Designing a minibinder against a Nudix hydrolase domain protein

The target is a Nudix hydrolase domain-containing protein from Patescibacteria group, and the binder is a minibinder of 74 residues.

Target sequence: MAQFFNDDGELVHESVGVIVQNPQREILLFKRVKYPFLWTIPAGHRDIGEDPRLAATRELGEETAIVAEDELQELFVGEIRGDSCVGGVDIHFWYAYLYHVKEDIVPVIEAEEGTQWGWFAPQDIPLVTLPVRYLLSQTSVRKLL
Starting binder sequence: QEEKVAELKAKMKEYGLRLEKEGDKYKIYNEDNKLVLKLNKTNLLDEADTVEEARDIFKQIVEMIKSGLGNLFQ

Predicted starting complex, target first:
């Protein structure tokens, strides 16, 4: 996975994620089966040398079986702190994208990632992971949802 | 489900936090009675299947409060 040390000497892993939005402007969330046991978006680590947009497209397909037919829209780029993962890293540099599906779809959530899923209005979501809550807190993100 | 709620309340009290159920929502206040987290539509009982998962959710709640993400509109 791609990683680096930031200006403070802290190890940072690079992450990608996709907010999938349906025509009713609801976002796709699924309940994680691993720590943290909260709701999240399709997401994963970026591989070394992998373009972040292509990484996000790959993770979306792997976790939900959604094959993006259009380019993912850039939504947020930046460091998110308190984002713990199974690798023990608390800081991730995120590339988050937005993808609109043209109709309501039934995703196929990869069983090793989650077992429950749903479409949720952004103002009325379940308890989500810290990085998703951070993304939804950004005014620039909320303007596009 | 009462056992999970009781565990969560006990853990939050140790950190100076008070969990209140108000209608279909959970709200968390600090020792100054300031609202520091609101869980819209979220039901903590529905999000945790075990006491261990409830403790994990508590850790995430503490991190959200530390990160200033407790109340997105305050």
């Amino acid at each position: 996975m791609a990683q680096f040390f930031n200006d403070d000497g802290e190890l940072v892993h690079e992450s990608v994620g996709v907010i999938v939005q349906n025509p009713q402007r609801e976002i796709l969330l699924f309940k994680r089966v691993k720590y943290p046991f909260l709701w999240t978006i399709p997401a994963g680590h970026r591989d070394i040398g992998e373009d972040p947009r292509l990484a996000a497209t790959r993770e979306l397909g792997e976790e939900t079986a959604i094959v993006a037919e259009d380019e993912l829209q850039e939504l947020f780029v930046g460091e998110i702190r308190g984002d713990s993962c199974v690798g023990g890293v608390d800081i991730h540099f995120w590339y988050a994208y937005l993808y609109h599906v043209k109709e309501d779809i039934v995703p196929v959530i990869e069983a090793e990632e989650g077992t429950q899923w749903g479409w949720f209005a952004p103002q009325d979501i379940p308890l989500v992971t810290l990085p998703v809550r951070y993304l939804l807190s950004q005014t620039s993100v909320r303007k596009l949802l | 489900q009462e056992e999970k709620v009781a565990e969560l309340k006990a853990k939050m009290k140790e950190y100076g936090l008070r969990l209140e159920k108000e209608g279909d929502k959970y709200k968390i206040y600090n020792e100054d009675n300031k609202l520091v987290l609101k869980l819209n539509k979220t039901n903590l009982l529905d999000e945790a299947d075990t006491v261990e998962e409830a403790r994990d959710i508590f850790k995430q709640i503490v991190e959200m409060i530390k990160s200033g993400l407790g109340n997105l509109f305050q």

All structures here are computer models, and every effect on binding was calculated from the modelled interfaces rather than measured in an experiment.

Up, down, or flat: binding after D56H and Q60L, two mutations in helix 2 of the starting binder?
Prediction: Down. Neither the starting design nor this one is placed on the target with confidence, so no contact can be named as lost. The chemistry does change: D56 gives up an acid for an aromatic ring that can carry a positive charge, and Q60 gives up a polar amide for a greasy side chain. Which of the two does the harm is unknown. The starting design remains the working design.

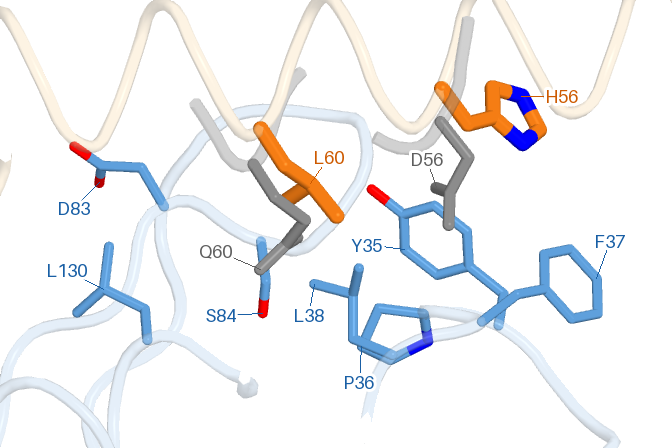
With the old side chains in gray, the new ones in orange and the target in blue, this close-up shows D56H and Q60L near Y35, P36, F37, L38 and L130. Only one of the repeated predictions is pictured each time, with dashes for its possible hydrogen bonds; some don't hold up in repeat predictions, and the text doesn't count them.

Does putting Q60Y in helix 2 together with F73Q in the loop near the binder's C-terminus weaken binding?
Prediction: Yes, it does. Q60Y trades an amide for a larger aromatic ring, while F73Q goes the other way, from ring to amide. The model is still unsure where the binder sits, so the contacts offer no explanation, and the two mutations cannot be separated. The starting sequence is kept.

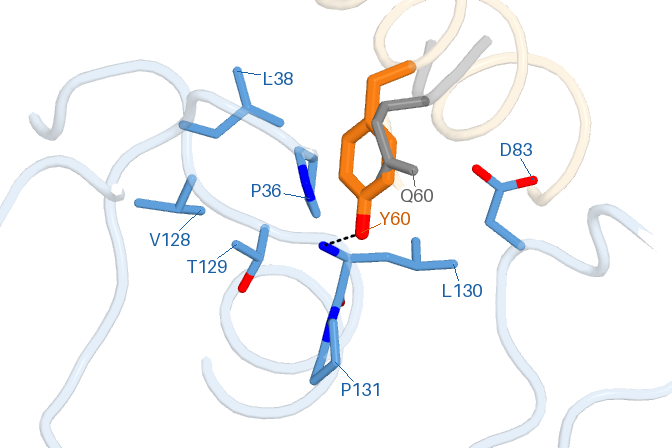
Close-up of Q60Y, with target residues P36, L38, V128, T129 and L130 drawn.

Does the design with L69A and L72R, both in the C-terminal loop, bind the target more tightly than the working design does?
Prediction: No, less tightly. L69A trims a bulky hydrophobic side chain to a methyl group, and L72R replaces another with a long, positively charged one. Both remove greasy surface, which may be the cost, but without a trustworthy pose that is only an inference. The working design is unchanged.

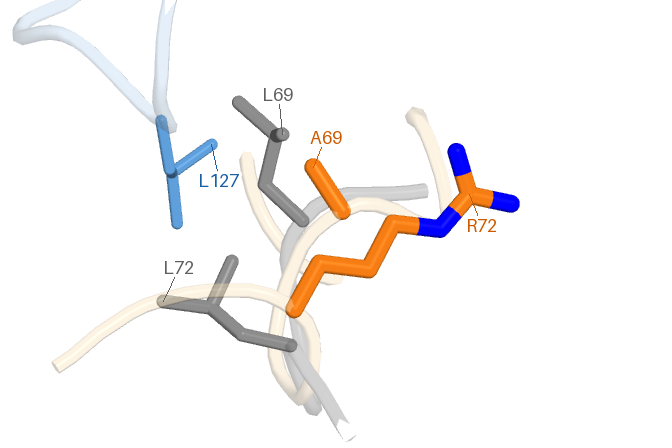
Close-up of L69A and L72R near target residue L127, with the old binder laid onto the new pose.

Will T42V, in a loop, and D56Y, in helix 2, let the binder engage the target more strongly?
Prediction: No, about as strongly. T42V swaps a hydroxyl for a methyl at nearly the same size, a mild change. D56Y is much bolder, turning a small acid into a large ring. The pair makes no clear difference, and the uncertain pose cannot show whether two effects cancel or neither matters. The starting design stays in place.

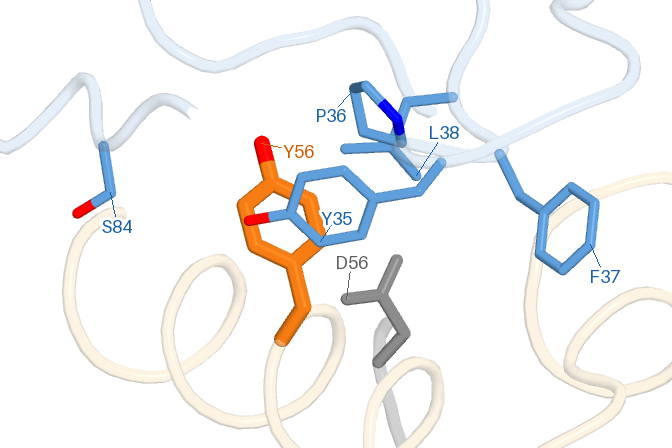
Close-up of D56Y, with target residues Y35, P36, F37, L38 and S84 drawn.

Up, down, or flat: binding after T42I in the loop, with Q60V and M64T in helix 2?
Prediction: Down. T42I adds hydrophobic bulk, Q60V removes an amide, and M64T replaces a long, flexible, greasy side chain with a short polar one. Any of the three could be responsible. There is no dependable contact to point to before or after, so the result stays unexplained, and the next design again begins from the starting sequence.

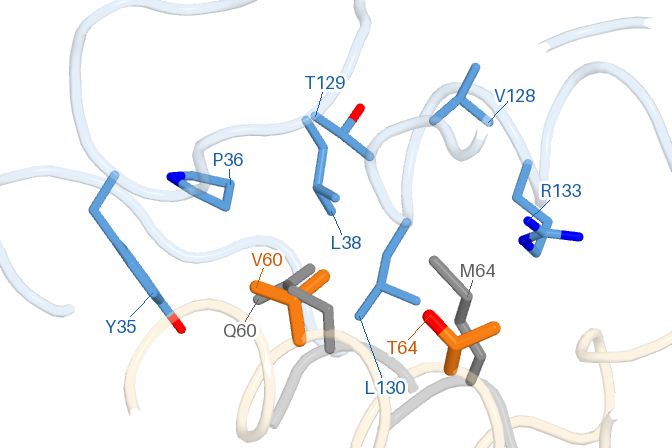
Close-up of Q60V and M64T, with target residues Y35, P36, L38, T129, L130 and R133 drawn.

Does the helix 2 trio D56W, Q60L and E63M weaken binding?
Prediction: Yes, it does. Together these mutations remove two acids and an amide and put three hydrophobic side chains in their place. Making a helix greasier is no guarantee of a better fit, and here it does not help. The binder's placement is again uncertain, so the loss cannot be traced to a contact. The starting design is still the one to beat.

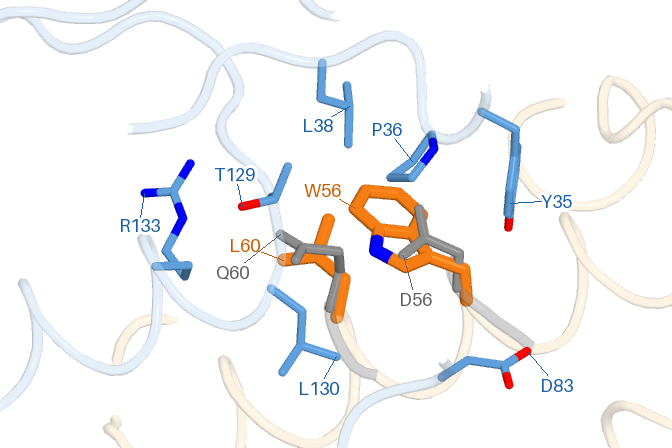
Close-up of D56W and Q60L near target residues Y35, P36, L38, L130 and R133, with the old binder laid onto the new pose.

Does the design with V36F, in a loop, and E53Q, in helix 2, bind the target more tightly than the working design does?
Prediction: Yes, far more tightly. The model now places the binder with confidence. F36 rests against the target's L127 and R133, and Q53 lies against the target's F37. A broad aromatic ring can cover both a leucine and the arginine's side chain, and a neutral amide may sit beside a phenylalanine more easily than a charged acid. Those are inferences, and the gain belongs to the pair. This becomes the working design.

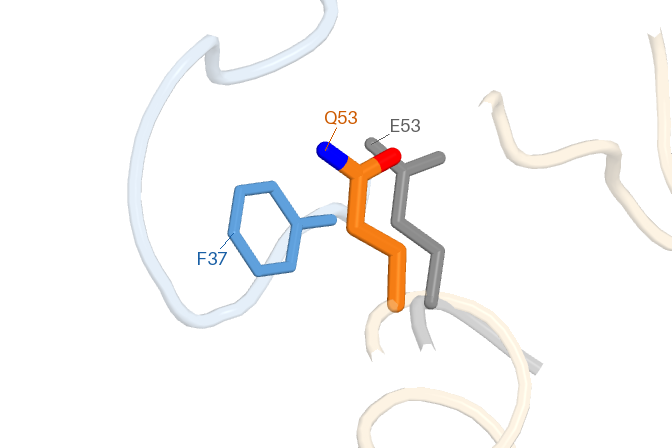
Close-up of E53Q beside target residue F37.

Will D56A, K59R and I61F, all in helix 2, let the binder engage the target more strongly?
Prediction: No, far less strongly. The confident placement disappears. In the working design D56 lies against the target's Y35 and I61 against its L127, while K59 has no lasting contact. The larger ring of I61F may not fit where isoleucine did, but the three mutations came together, so the blame cannot be assigned. None is carried forward.

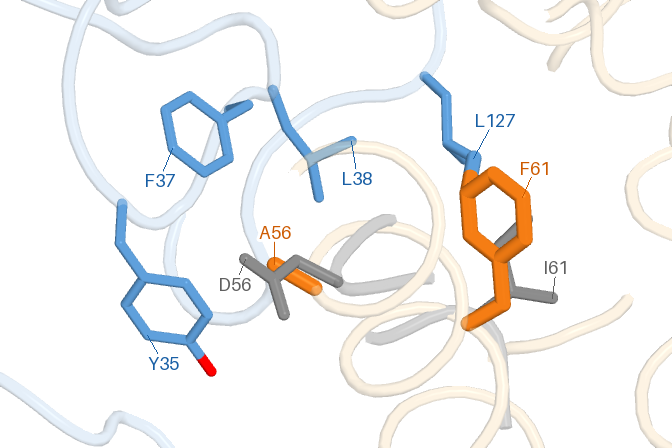
Close-up of D56A and I61F, with target residues Y35, F37, L38 and L127 drawn.

Up, down, or flat: binding after K38W in a loop and Q60W in helix 2?
Prediction: Down, and by a large margin. In the working design Q60 hydrogen-bonds to the target's Y35 and sits against P36 and L38, whereas K38 only grazes I125 and P126. With both tryptophans the confident pose is gone. Tryptophan is much bulkier than glutamine and cannot replace its amide, which plausibly hurts at position 60, though K38W may share the fault. The working design holds.

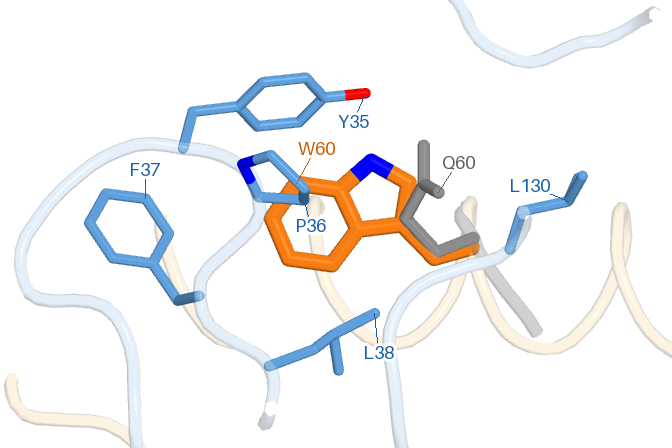
Close-up of Q60W near target residues Y35, P36, F37, L38 and L130, with the variant laid onto the earlier design's pose.

Does removing two acids from helix 2, with D56A and E63A, weaken binding?
Prediction: No, it strengthens it. D56 touched the target's Y35; A56 touches both Y35 and F37. E63 lay against L130, and A63 merely brushes it. Elsewhere, the binder's M64 gains contact with R133. A charged acid gains little from greasy or aromatic neighbors, so small neutral side chains may suit this surface better. The pair shares the credit, and both alanines enter the working design.

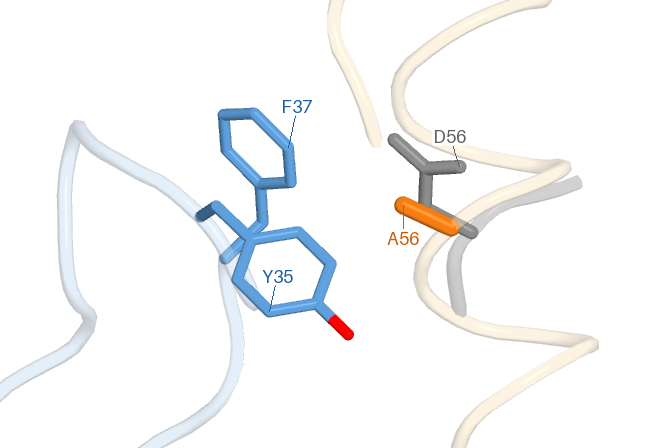
Close-up of D56A, with target residues Y35 and F37 drawn.

Does the design with N40K and L69E, in two separate loops, bind the target more tightly than the working design does?
Prediction: No, far less tightly. L69 had nestled against the target's L130, R133 and Y134, and its backbone had hydrogen-bonded to R133. N40 had no steady contact. After the mutations the model loses its confident placement. An acid might be expected to attract R133, but it is a poor substitute for leucine against L130, a likely though unproven reason. The working design is retained.

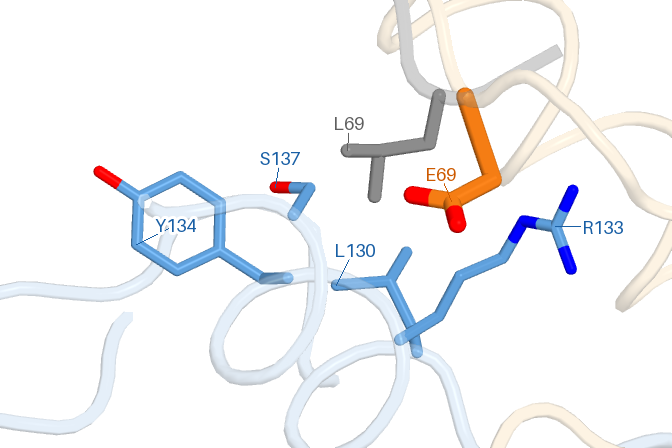
Close-up of L69E near target residues L130, R133, Y134 and S137, with the variant laid onto the earlier design's pose.

Will Q53S, A63N and S67R, spread along helix 2, let the binder engage the target more strongly?
Prediction: No, far less strongly, despite several new polar contacts. R67 forms a salt bridge with the target's D90, the binder's K25 forms one with D124, and E47 hydrogen-bonds to W39. Against that, S53 loses Q53's contact with F37, and I57 leaves F37 too. D46 trades its salt bridge with K31 for a backbone hydrogen bond, and E47's backbone lets go of K31. N63 just brushes G82 and L130. Lost packing on F37 may outweigh the added charge pairs, but no single mutation can be blamed. The working design stands.

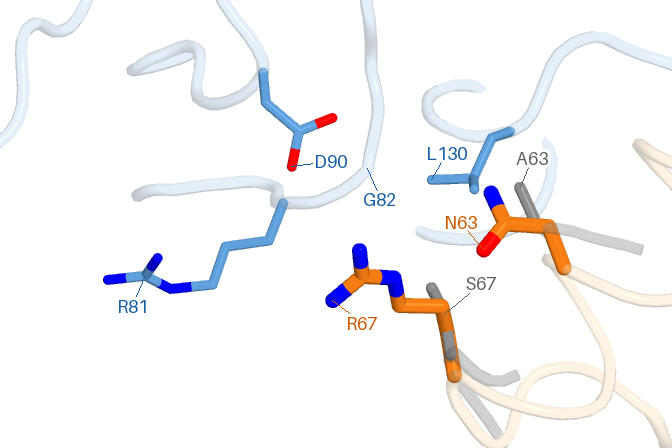
Close-up of A63N and S67R, with target residues R81, G82, D90 and L130 drawn.

Up, down, or flat: binding after F36E, N40S and L72Q, all in loops?
Prediction: Down, again by a large margin. E36 makes no steady contact, where F36 had covered L127 and R133. S40 gains a hydrogen bond to the target's D124, Q72 keeps R133 and adds S137, K41 pairs with D124, and E47 forms a salt bridge with K31. Meanwhile D46 loses its salt bridge with K31, I57 its packing on F37, and Q60 its hydrogen bond to Y35. The new polar links apparently do not repay these losses. The three mutations are not separated, and all are dropped.

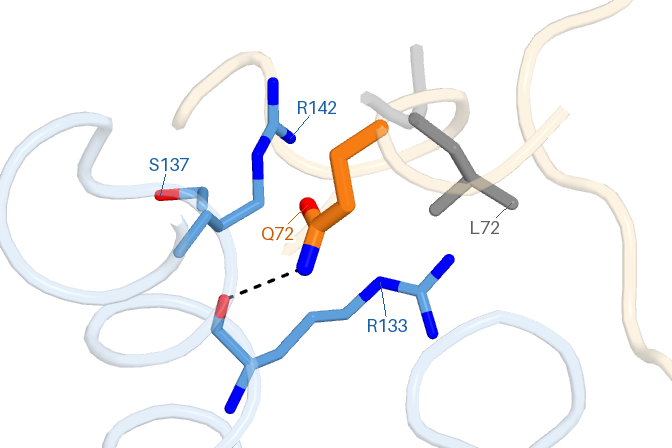
Close-up of L72Q, with target residues R133, S137 and R142 drawn.

Does F36D in the loop, paired with A56V in helix 2, weaken binding?
Prediction: No, binding looks unaffected. D36 gives up the phenylalanine's packing on L127 and R133, though its backbone now hydrogen-bonds to R133. V56 keeps Y35 and F37 and also reaches P36, and M64 adds contact with L127. Extra greasy contact may offset the lost ring, but the pair cannot show this directly. The working design keeps F36 and A56.

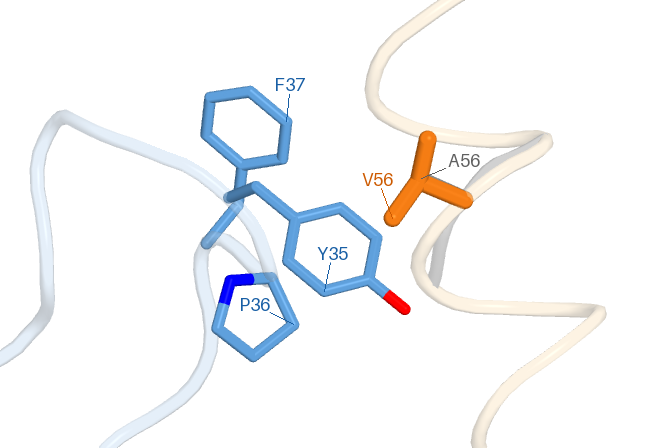
Close-up of A56V, with target residues Y35, P36 and F37 drawn.

Does the design with L37T in one loop, and F73M and Q74V in the C-terminal loop, bind the target more tightly than the working design does?
Prediction: Yes, more tightly. L37 had only skimmed R133; T37 hydrogen-bonds to it through its backbone, so the threonine's hydroxyl is not what makes that bond. M73 loses F73's contacts with L136 and R142, while V74 newly covers R142. The binder's N40 and the target's I125 now bond backbone to backbone, and K41 reaches D124. L69 loses its packing on R133. The added backbone bonds may explain the gain, but it belongs to all three mutations, which join the working design.

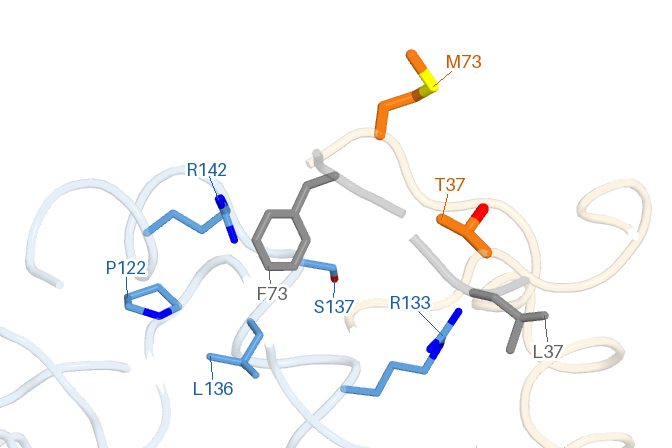
Close-up of L37T and F73M, with target residues P122, R133, L136, S137 and R142 drawn.

Will L45R in strand 3 and M64Q in helix 2 let the binder engage the target more strongly?
Prediction: No, far less strongly. M64 had lain across the target's T129, L130 and R133, and L45 had lightly touched L127. Both greasy side chains become polar, one of them charged, and the confident pose vanishes. Losing hydrophobic cover over L130 is a plausible cause, but either mutation could be at fault. The working design is left as it was.

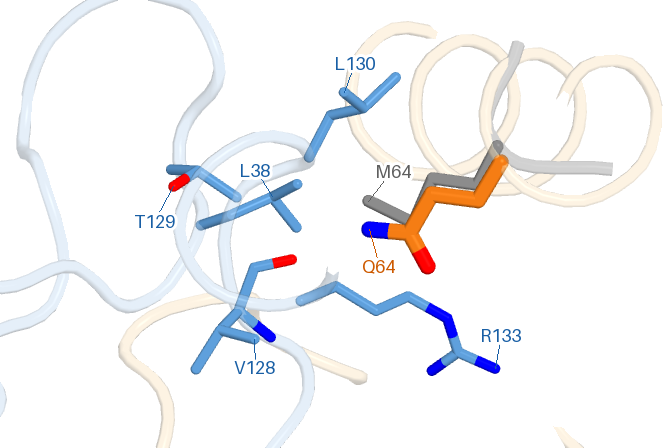
Close-up of M64Q near target residues L38, V128, T129, L130 and R133, with the variant laid onto the earlier design's pose.

The best design overall is therefore the one that carries V36F, L37T, E53Q, D56A, E63A, F73M and Q74V, and it is predicted to bind far better than the starting design.

Final binder sequence: QEEKVAELKAKMKEYGLRLEKEGDKYKIYNEDNKLFTKLNKTNLLDEADTVEQARAIFKQIVAMIKSGLGNLMV

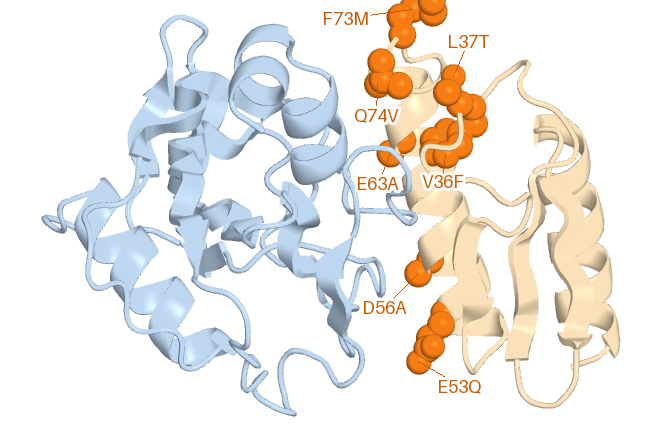
The whole final complex, with the target in pale blue, the binder in pale orange and the side chains that differ from the start as orange spheres.

What does this target want from a binder? The predictions favor a mostly hydrophobic helix 2 with a few well-placed polar groups. Q60 should stay glutamine: it bonds to the target's Y35 and covers P36 and L38, and leucine, tyrosine, valine and tryptophan all appear only in weaker designs, though always beside other mutations. Position 56 favors a small, nonpolar side chain against Y35 and F37. Q53 suits F37, while I57, I61 and M64 supply greasy contact with F37, L38, L127 and L130. I57 was never varied, and changes at the other two came only in losing combinations.

In the loops, L69 and L72 are best left as leucines near L130, Y134, R133 and S137, again with the doubt that their replacements never came alone. F36 covers L127 and R133 and arrived with a large gain, yet aspartate there, alongside A56V, cost nothing overall, so the ring looks useful rather than essential. Around N40 and K41, backbone bonds to I125 and D124 appear to help, as do the acids D46 and E47 near K31.

What to avoid is bulk at position 60, polar or charged replacements for the greasy residues that cover L127 and L130, and the assumption that a new salt bridge makes up for lost packing.